# Substitutions in a nanobody directed at Sez_1569

The starting design was a nanobody modelled against helices and loops of the UPF0398 protein Sez_1569 from *Streptococcus equi* subsp. *zooepidemicus*. Nothing was assayed: all structures and outcomes were computed.

Target: MTAILVTGYRSFELGIFSEKDKRVAIIKKAIKRDLIAYLEEGVDWFIFTGNLGFEQWALEVANDLKKTYPLKTATIFAFETHGSTWNDRNQQHLQQFRATDFVKYSYPSYESPKQLKSYHHFLIHNTDGAYLFYDSEHETRLSYLVAAMKEQPCYPLSFLNFERLNDIADE

Starting nanobody: QLQLVESGGGLVQAGGSLRLSCTASGSAEVMGWFRQGPGKEREFVASILVKNGITYYVDSVKGRFTISRDNAKNTLYLQMNSLKSEDTAVYYCAAIDATTETVTIHWGKGTRVTVSS

The two are predicted to dock like this:
Amino acid sequence: MTAILVTGYRSFELGIFSEKDKRVAIIKKAIKRDLIAYLEEGVDWFIFTGNLGFEQWALEVANDLKKTYPLKTATIFAFETHGSTWNDRNQQHLQQFRATDFVKYSYPSYESPKQLKSYHHFLIHNTDGAYLFYDSEHETRLSYLVAAMKEQPCYPLSFLNFERLNDIADE
Amino acid sequence: QLQLVESGGGLVQAGGSLRLSCTASGSAEVMGWFRQGPGKEREFVASILVKNGITYYVDSVKGRFTISRDNAKNTLYLQMNSLKSEDTAVYYCAAIDATTETVTIHWGKGTRVTVSS
Repeated sequence: MTAILVTGYRSFELGIFSEKDKRVAIIKKAIKRDLIAYLEEGVDWFIFTGNLGFEQWALEVANDLKKTYPLKTATIFAFETHGSTWNDRNQQHLQQFRATDFVKYSYPSYESPKQLKSYHHFLIHNTDGAYLFYDSEHETRLSYLVAAMKEQPCYPLSFLNFERLNDIADE
Repeated sequence: QLQLVESGGGLVQAGGSLRLSCTASGSAEVMGWFRQGPGKEREFVASILVKNGITYYVDSVKGRFTISRDNAKNTLYLQMNSLKSEDTAVYYCAAIDATTETVTIHWGKGTRVTVSS
């Protein structure tokens, strides 16, 4: 069993507020190429945290790839309250995360930053590496998880960055 | 209860300029402007990440519109230059209140911008 944690920017952190935004198709094209490369290397699990944006698009790509590859998906939520205030459309996307092959909730609700530190530690120790859409020059709260990953010895990190997306857009 | 109060809409001639303002009652992770033209769906115009000042624009307004924020006043601005008739819309301020548990989008009531030829 080889599991890759898949996470990245949320859609609003990218200024993406519509599924019709043409950047989404470009991002999903990049995700498809990268997930196929993982599958050809023997990866059989993609692990999510349940966020809209990159993870949502990656789960959509992974679900489509299930038609041709023996892969499984998991969602490890930090909190049972995740997405509780989202609108109906975003609740529909949340349901796809809740329908992954494995689902776990780490805590009932947020009480302290220590829960997030433990949650990040759990994600890292239960995966064999991570695939992220993140750039240190475009800092978000994801920086805390990225810092924890970088402190882990021999934990492979692969980044999708804006340069690669520009190259794909020009093809 | 994050509340957004917009101002600055009005009638302006094509080629002219207008500045929209939006005052927020609390903190947000991202603030932005959306617009809804006649017979159209609401569309994204511009956004700014409060923490680092990174901005995004829809292609049709790049080079003409500038989003900015006054942190001390918790006020969002949209400077609209070289206005075109297709910019005619109701402009909505939006704020994304992202906690560790949830993401909530708050909307203003809108301010009308009419660009006459």

Numbering is sequential along each chain and follows no antibody scheme. The nanobody's Val30, Phe34, Phe44, Ile96 and Val103 covered target Phe12 and Phe17. Its CDR2 region met the target's His138 loop, while CDR3 reached target Arg141, Tyr110 and Thr85. Each trial modified the best design so far, termed the parent sequence, and was compared with it.

## A98Q/T104Q

The CDR3 substitutions A98Q/T104Q left predicted binding essentially unchanged and were not retained. Gln98 hydrogen-bonded to target Arg10 but lacked alanine's backbone bond to target Arg141. Gln104 only grazed target Thr85, to which threonine had hydrogen-bonded. Gains and losses may have cancelled.

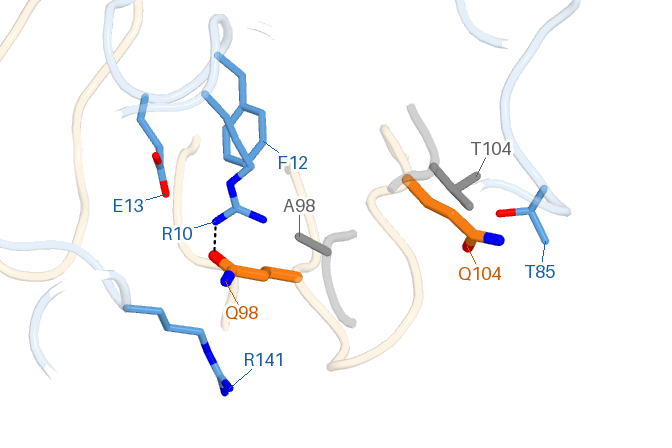
A98Q/T104Q near target Arg10, Thr85 and Arg141, with old side chains gray, new ones orange and target residues blue. The close-ups each come from a single predicted structure, whose polar contacts are dashed; a bond that most other predictions lack is treated as absent in the text.

## Y56V

With Y56V, at the edge of CDR2, the modelled interface deteriorated sharply. Tyrosine had rested against target Leu14, Gly15 and His138, hydrogen-bonding to the histidine. Valine could not be placed reliably and was probably too short to span this site.

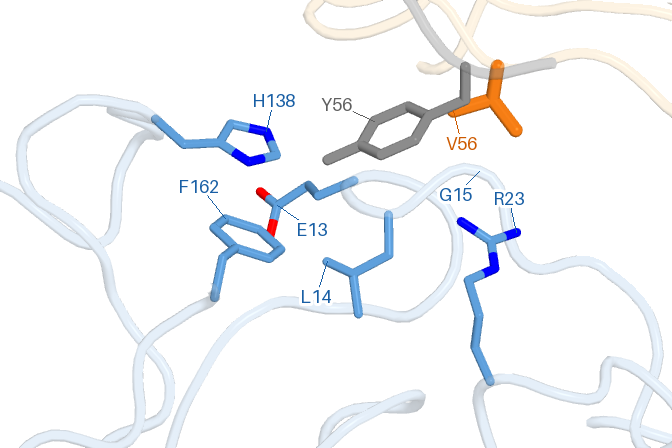
Y56V beside target Leu14, Gly15 and His138.

## V103Q

V103Q in CDR3 was computed to be unfavorable. Valine had contacted target Phe12, whereas glutamine, in a shifted pose, met target Arg10, Asn51, Leu52 and Trp86. Its hydrogen bond to the Leu52 backbone apparently did not repay the lost nonpolar contact.

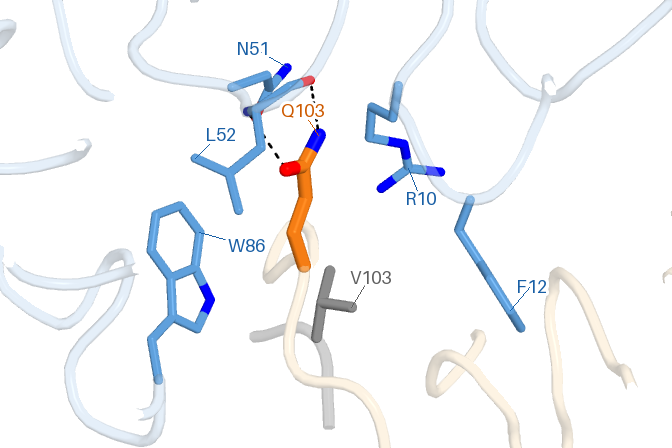
V103Q among target Arg10, Phe12, Asn51, Leu52 and Trp86.

## A98D

Predicted binding was stronger with A98D, which entered the parent sequence. Aspartate preserved the backbone hydrogen bond to target Arg141 and added salt bridges to target Arg10 and Arg141; binder Glu101 also paired with the latter. Charge complementarity, which the earlier glutamine could not offer, was the likely benefit.

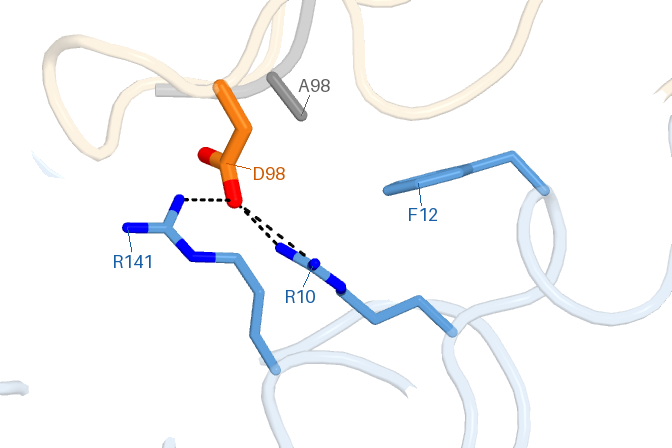
A98D beside target Arg10, Phe12 and Arg141.

## T102A

The CDR3 variant T102A was inferior by the score. Threonine had lain against Thr85 in a target loop, which the shorter alanine scarcely reached, and binder Glu101 lost contact with target Leu116. Position 102 seemed to need more than a methyl group.

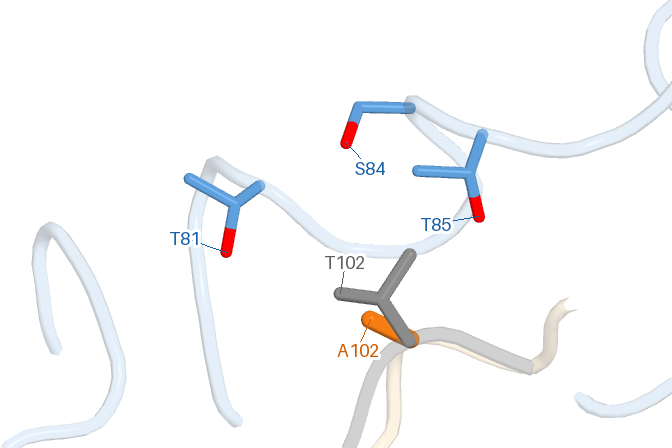
T102A beside target Thr81, Ser84 and Thr85.

## N52M

N52M in CDR2 was computed to be neutral, and the parent sequence stood. Methionine leaned against target Glu139, whose backbone had hydrogen-bonded to asparagine, suggesting that this bond was replaceable.

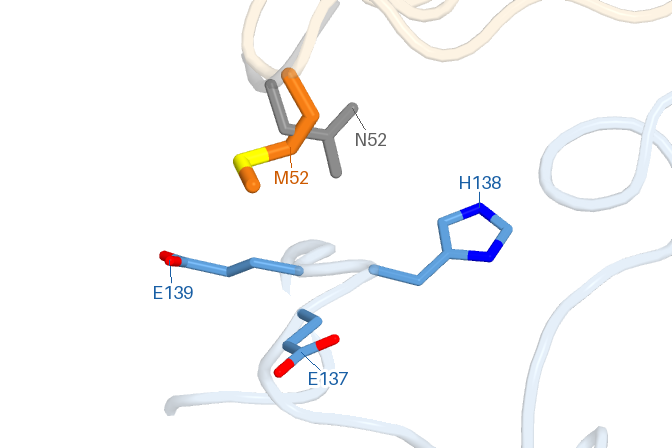
N52M near target Glu137, His138 and Glu139.

## E29W

E29W in CDR1 weakened predicted binding. Glutamate had formed salt bridges with target Arg10 and Arg141, although it lay near the like-charged target Glu13. Tryptophan kept only the packing against Arg141, plausibly too little to compensate for the lost polar interactions.

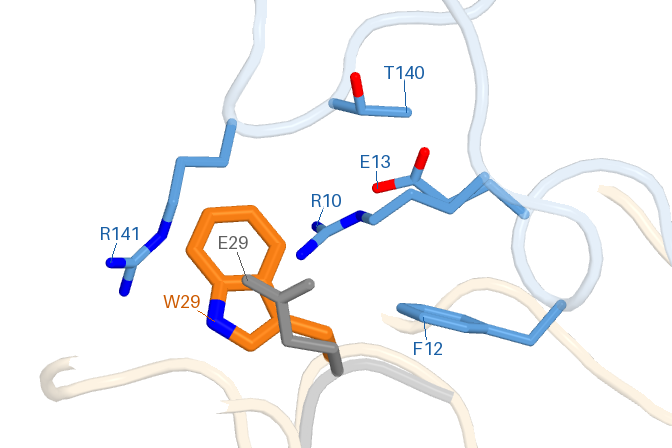
E29W near target Arg10, Glu13 and Arg141.

## N52E/T99L

Together, N52E/T99L were expected to hurt greatly. Glu52 touched target Thr140 without asparagine's bond to the target's Glu139 backbone. Thr99 had brushed target Tyr110, while Leu99 bonded through its backbone to target Arg141. Salt bridges from binder Asp98 to target Arg10 and from binder Glu101 to target Arg141 disappeared. These losses may explain the decline, but neither substitution could be blamed alone.

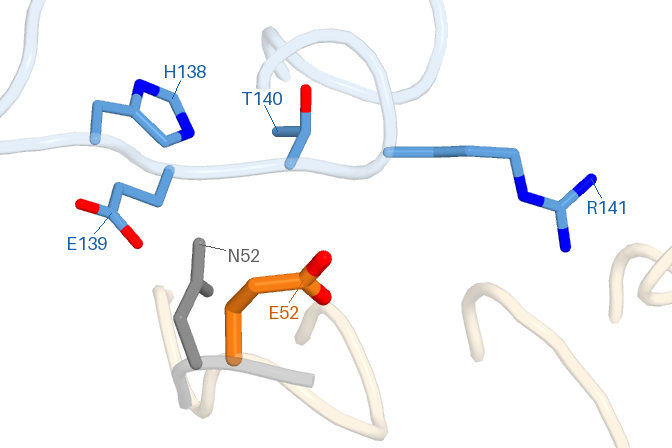
N52E beside target Glu139 and Thr140.

## I54R/E101V

Predicted binding was also much weaker for I54R/E101V. In CDR2, Ile54 had contacted target His138; in CDR3, Glu101 had met target Phe79, Tyr110 and Leu116 and paired with target Arg141. Both replacements had uncertain positions, so their separate effects remained unresolved.

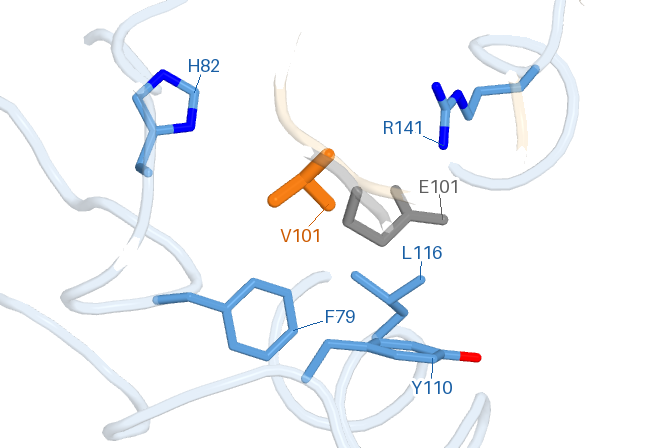
E101V near target Phe79, Tyr110, Leu116 and Arg141.

## T100P/E101T

The modelled interface improved with T100P/E101T, and both were carried forward. Where Thr100 had only skimmed target Tyr110, proline settled against it and target Leu116. Thr101 still met target Phe79 and Tyr110 but gave up glutamate's salt bridge. Proline's nonpolar ring may have filled the site and stiffened CDR3, although the gain could be assigned only to the pair.

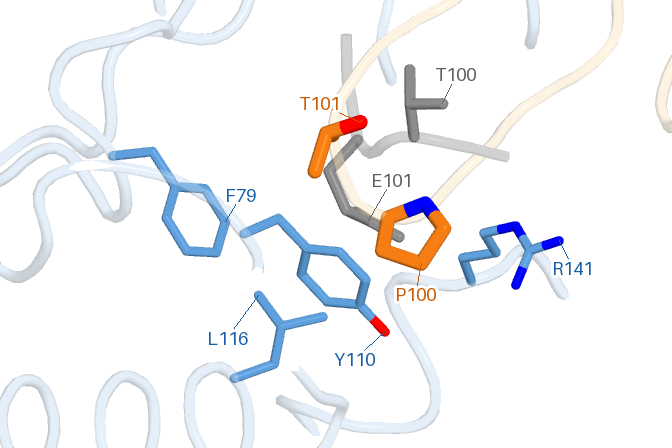
T100P/E101T beside target Phe79, Tyr110 and Leu116.

## Y56H/I96F

Y56H/I96F scored as inferior to the new parent sequence. Like tyrosine, His56 contacted target Leu14 and Gly15, and it added a hydrogen bond to the leucine's backbone. Phe96 in CDR3 retained isoleucine's contacts with target Phe12 and Phe17. Binder Pro100 lost target Leu116, but contacts at the substituted positions did not explain the result.

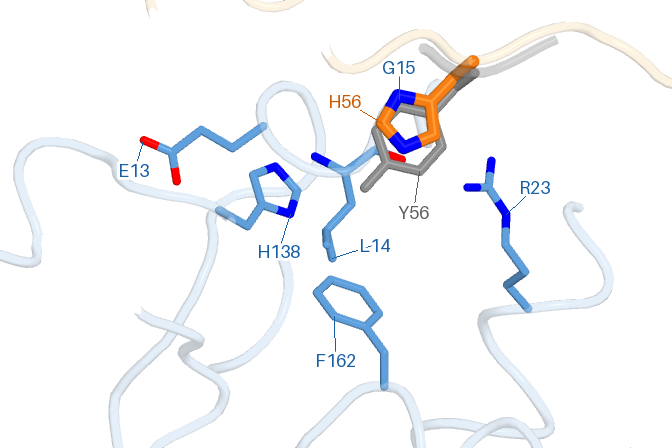
Y56H near target Leu14, Gly15 and His138.

## Y56W

The single substitution Y56W was computed to be unfavorable. Tryptophan kept tyrosine's contacts with target Leu14 and Gly15 and extended to target Arg23, His138 and Phe162. Broader contact thus brought no advantage; perhaps tyrosine's shape and hydroxyl suited the site better.

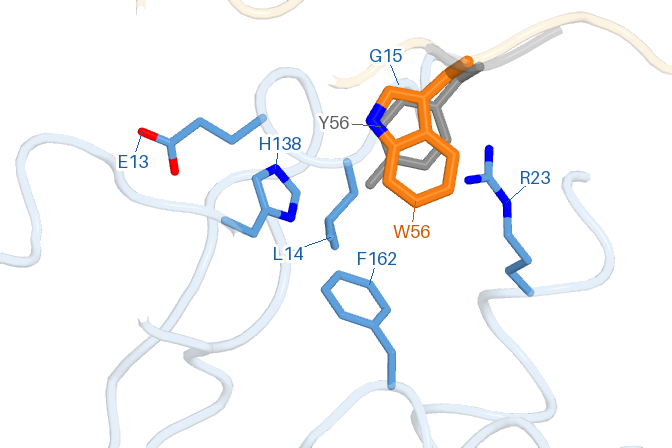
Y56W among target Leu14, Gly15, Arg23, His138 and Phe162.

## E29Y

E29Y was expected to help and joined the parent sequence. Tyrosine surrendered glutamate's salt bridge to target Arg141 but fitted against target Phe12, Glu13 and Arg141. Unlike tryptophan in the earlier background, it also hydrogen-bonded to Glu13, so its advantage probably came from combining a ring with a well-placed donor.

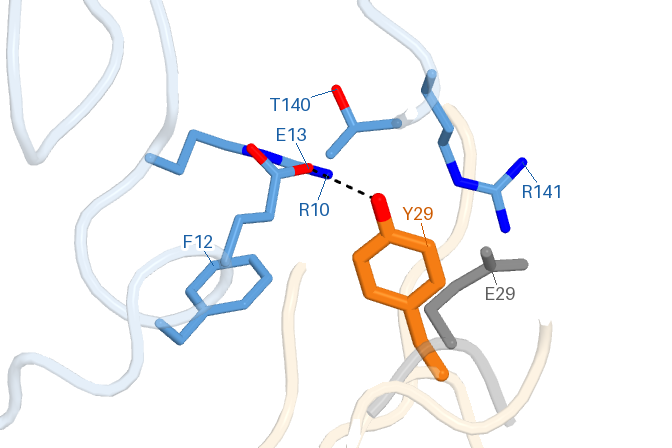
E29Y beside target Phe12, Glu13 and Arg141.

## P100M

Predicted binding hardly moved with P100M, so proline stayed. Methionine exchanged proline's contact with target Tyr110 for one with target Leu116, apparently an even trade between hydrophobic surfaces.

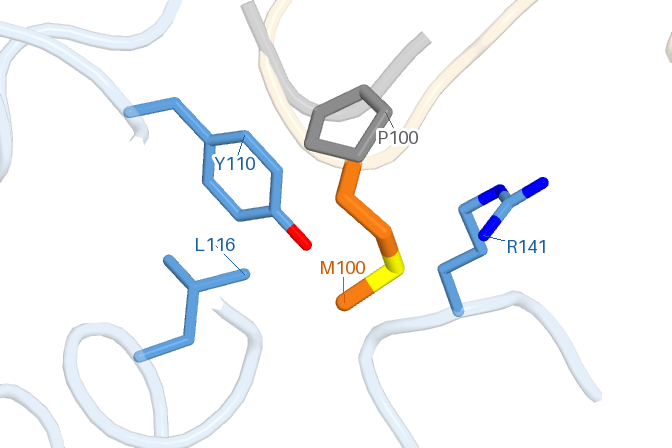
P100M near target Tyr110 and Leu116.

## D97V

D97V in CDR3 was superior by the score and was retained. Neither aspartate nor valine touched the target consistently, so direct contacts offered no explanation. An effect on the loop's own conformation was possible.

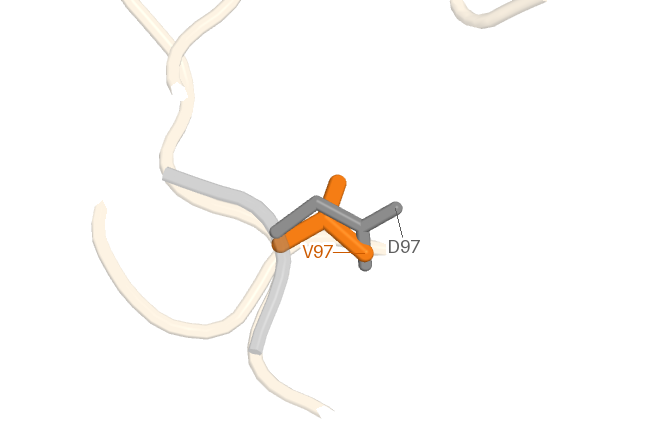
D97V, with no target residue close enough to be drawn.

## T102N/I105M

The CDR3 pair T102N/I105M made no appreciable difference to predicted binding and was not adopted. Asn102 extended threonine's hydrogen bonding from target Thr85 to include target Ser84, and Met105 reached target Phe17, where isoleucine had lacked a stable partner. These gains may have been offset as binder Asp98 lost its backbone bond to target Arg141, and binder Pro100 and Thr101 parted from target Leu116 and Tyr110, respectively.

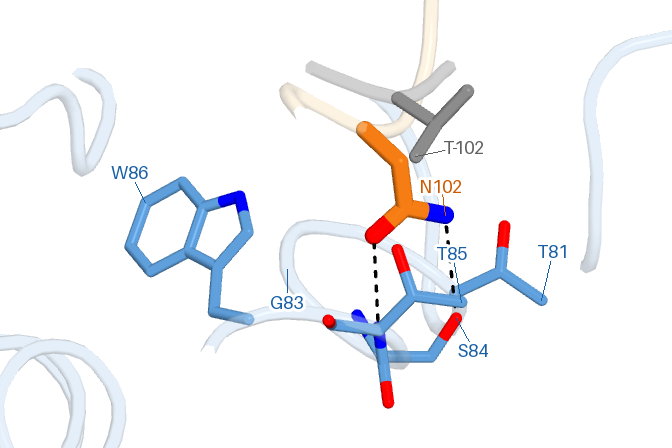
T102N beside target Gly83, Ser84 and Thr85.

## E29Y/D97V/A98D/T100P/E101T

The best design overall combined E29Y/D97V/A98D/T100P/E101T. It was far superior to the start by the score, and its interface was predicted with confidence.

Final nanobody: QLQLVESGGGLVQAGGSLRLSCTASGSAYVMGWFRQGPGKEREFVASILVKNGITYYVDSVKGRFTISRDNAKNTLYLQMNSLKSEDTAVYYCAAIVDTPTTVTIHWGKGTRVTVSS

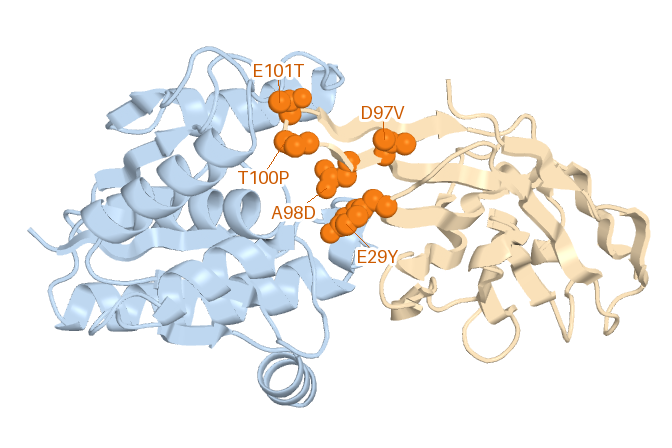
The final complex, with the target pale blue, the binder pale orange and side chains differing from the start as orange spheres.

The predictions favored a binder that covered target Phe12 and Phe17 with nonpolar side chains, here Phe34, Phe44, Ile96 and Val103. Around this core, they preferred Asp98 facing target Arg10 and Arg141, Tyr29 hydrogen-bonding to target Glu13, and Tyr56 spanning target Leu14, Gly15 and His138. In CDR3, they favored valine at 97, proline or methionine at 100 with Thr101 near target Tyr110 and Leu116, and a side chain at 102 able to reach target Thr85. Binder position 52 accepted asparagine or methionine.

The predictions argued against tryptophan at binder position 29 or 56, valine at 56, alanine at 102 and glutamine at 103. They also disfavored N52E/T99L, I54R/E101V and Y56H/I96F, each judged only as a pair. Matching local charge and shape appeared to matter more than simply adding contacts.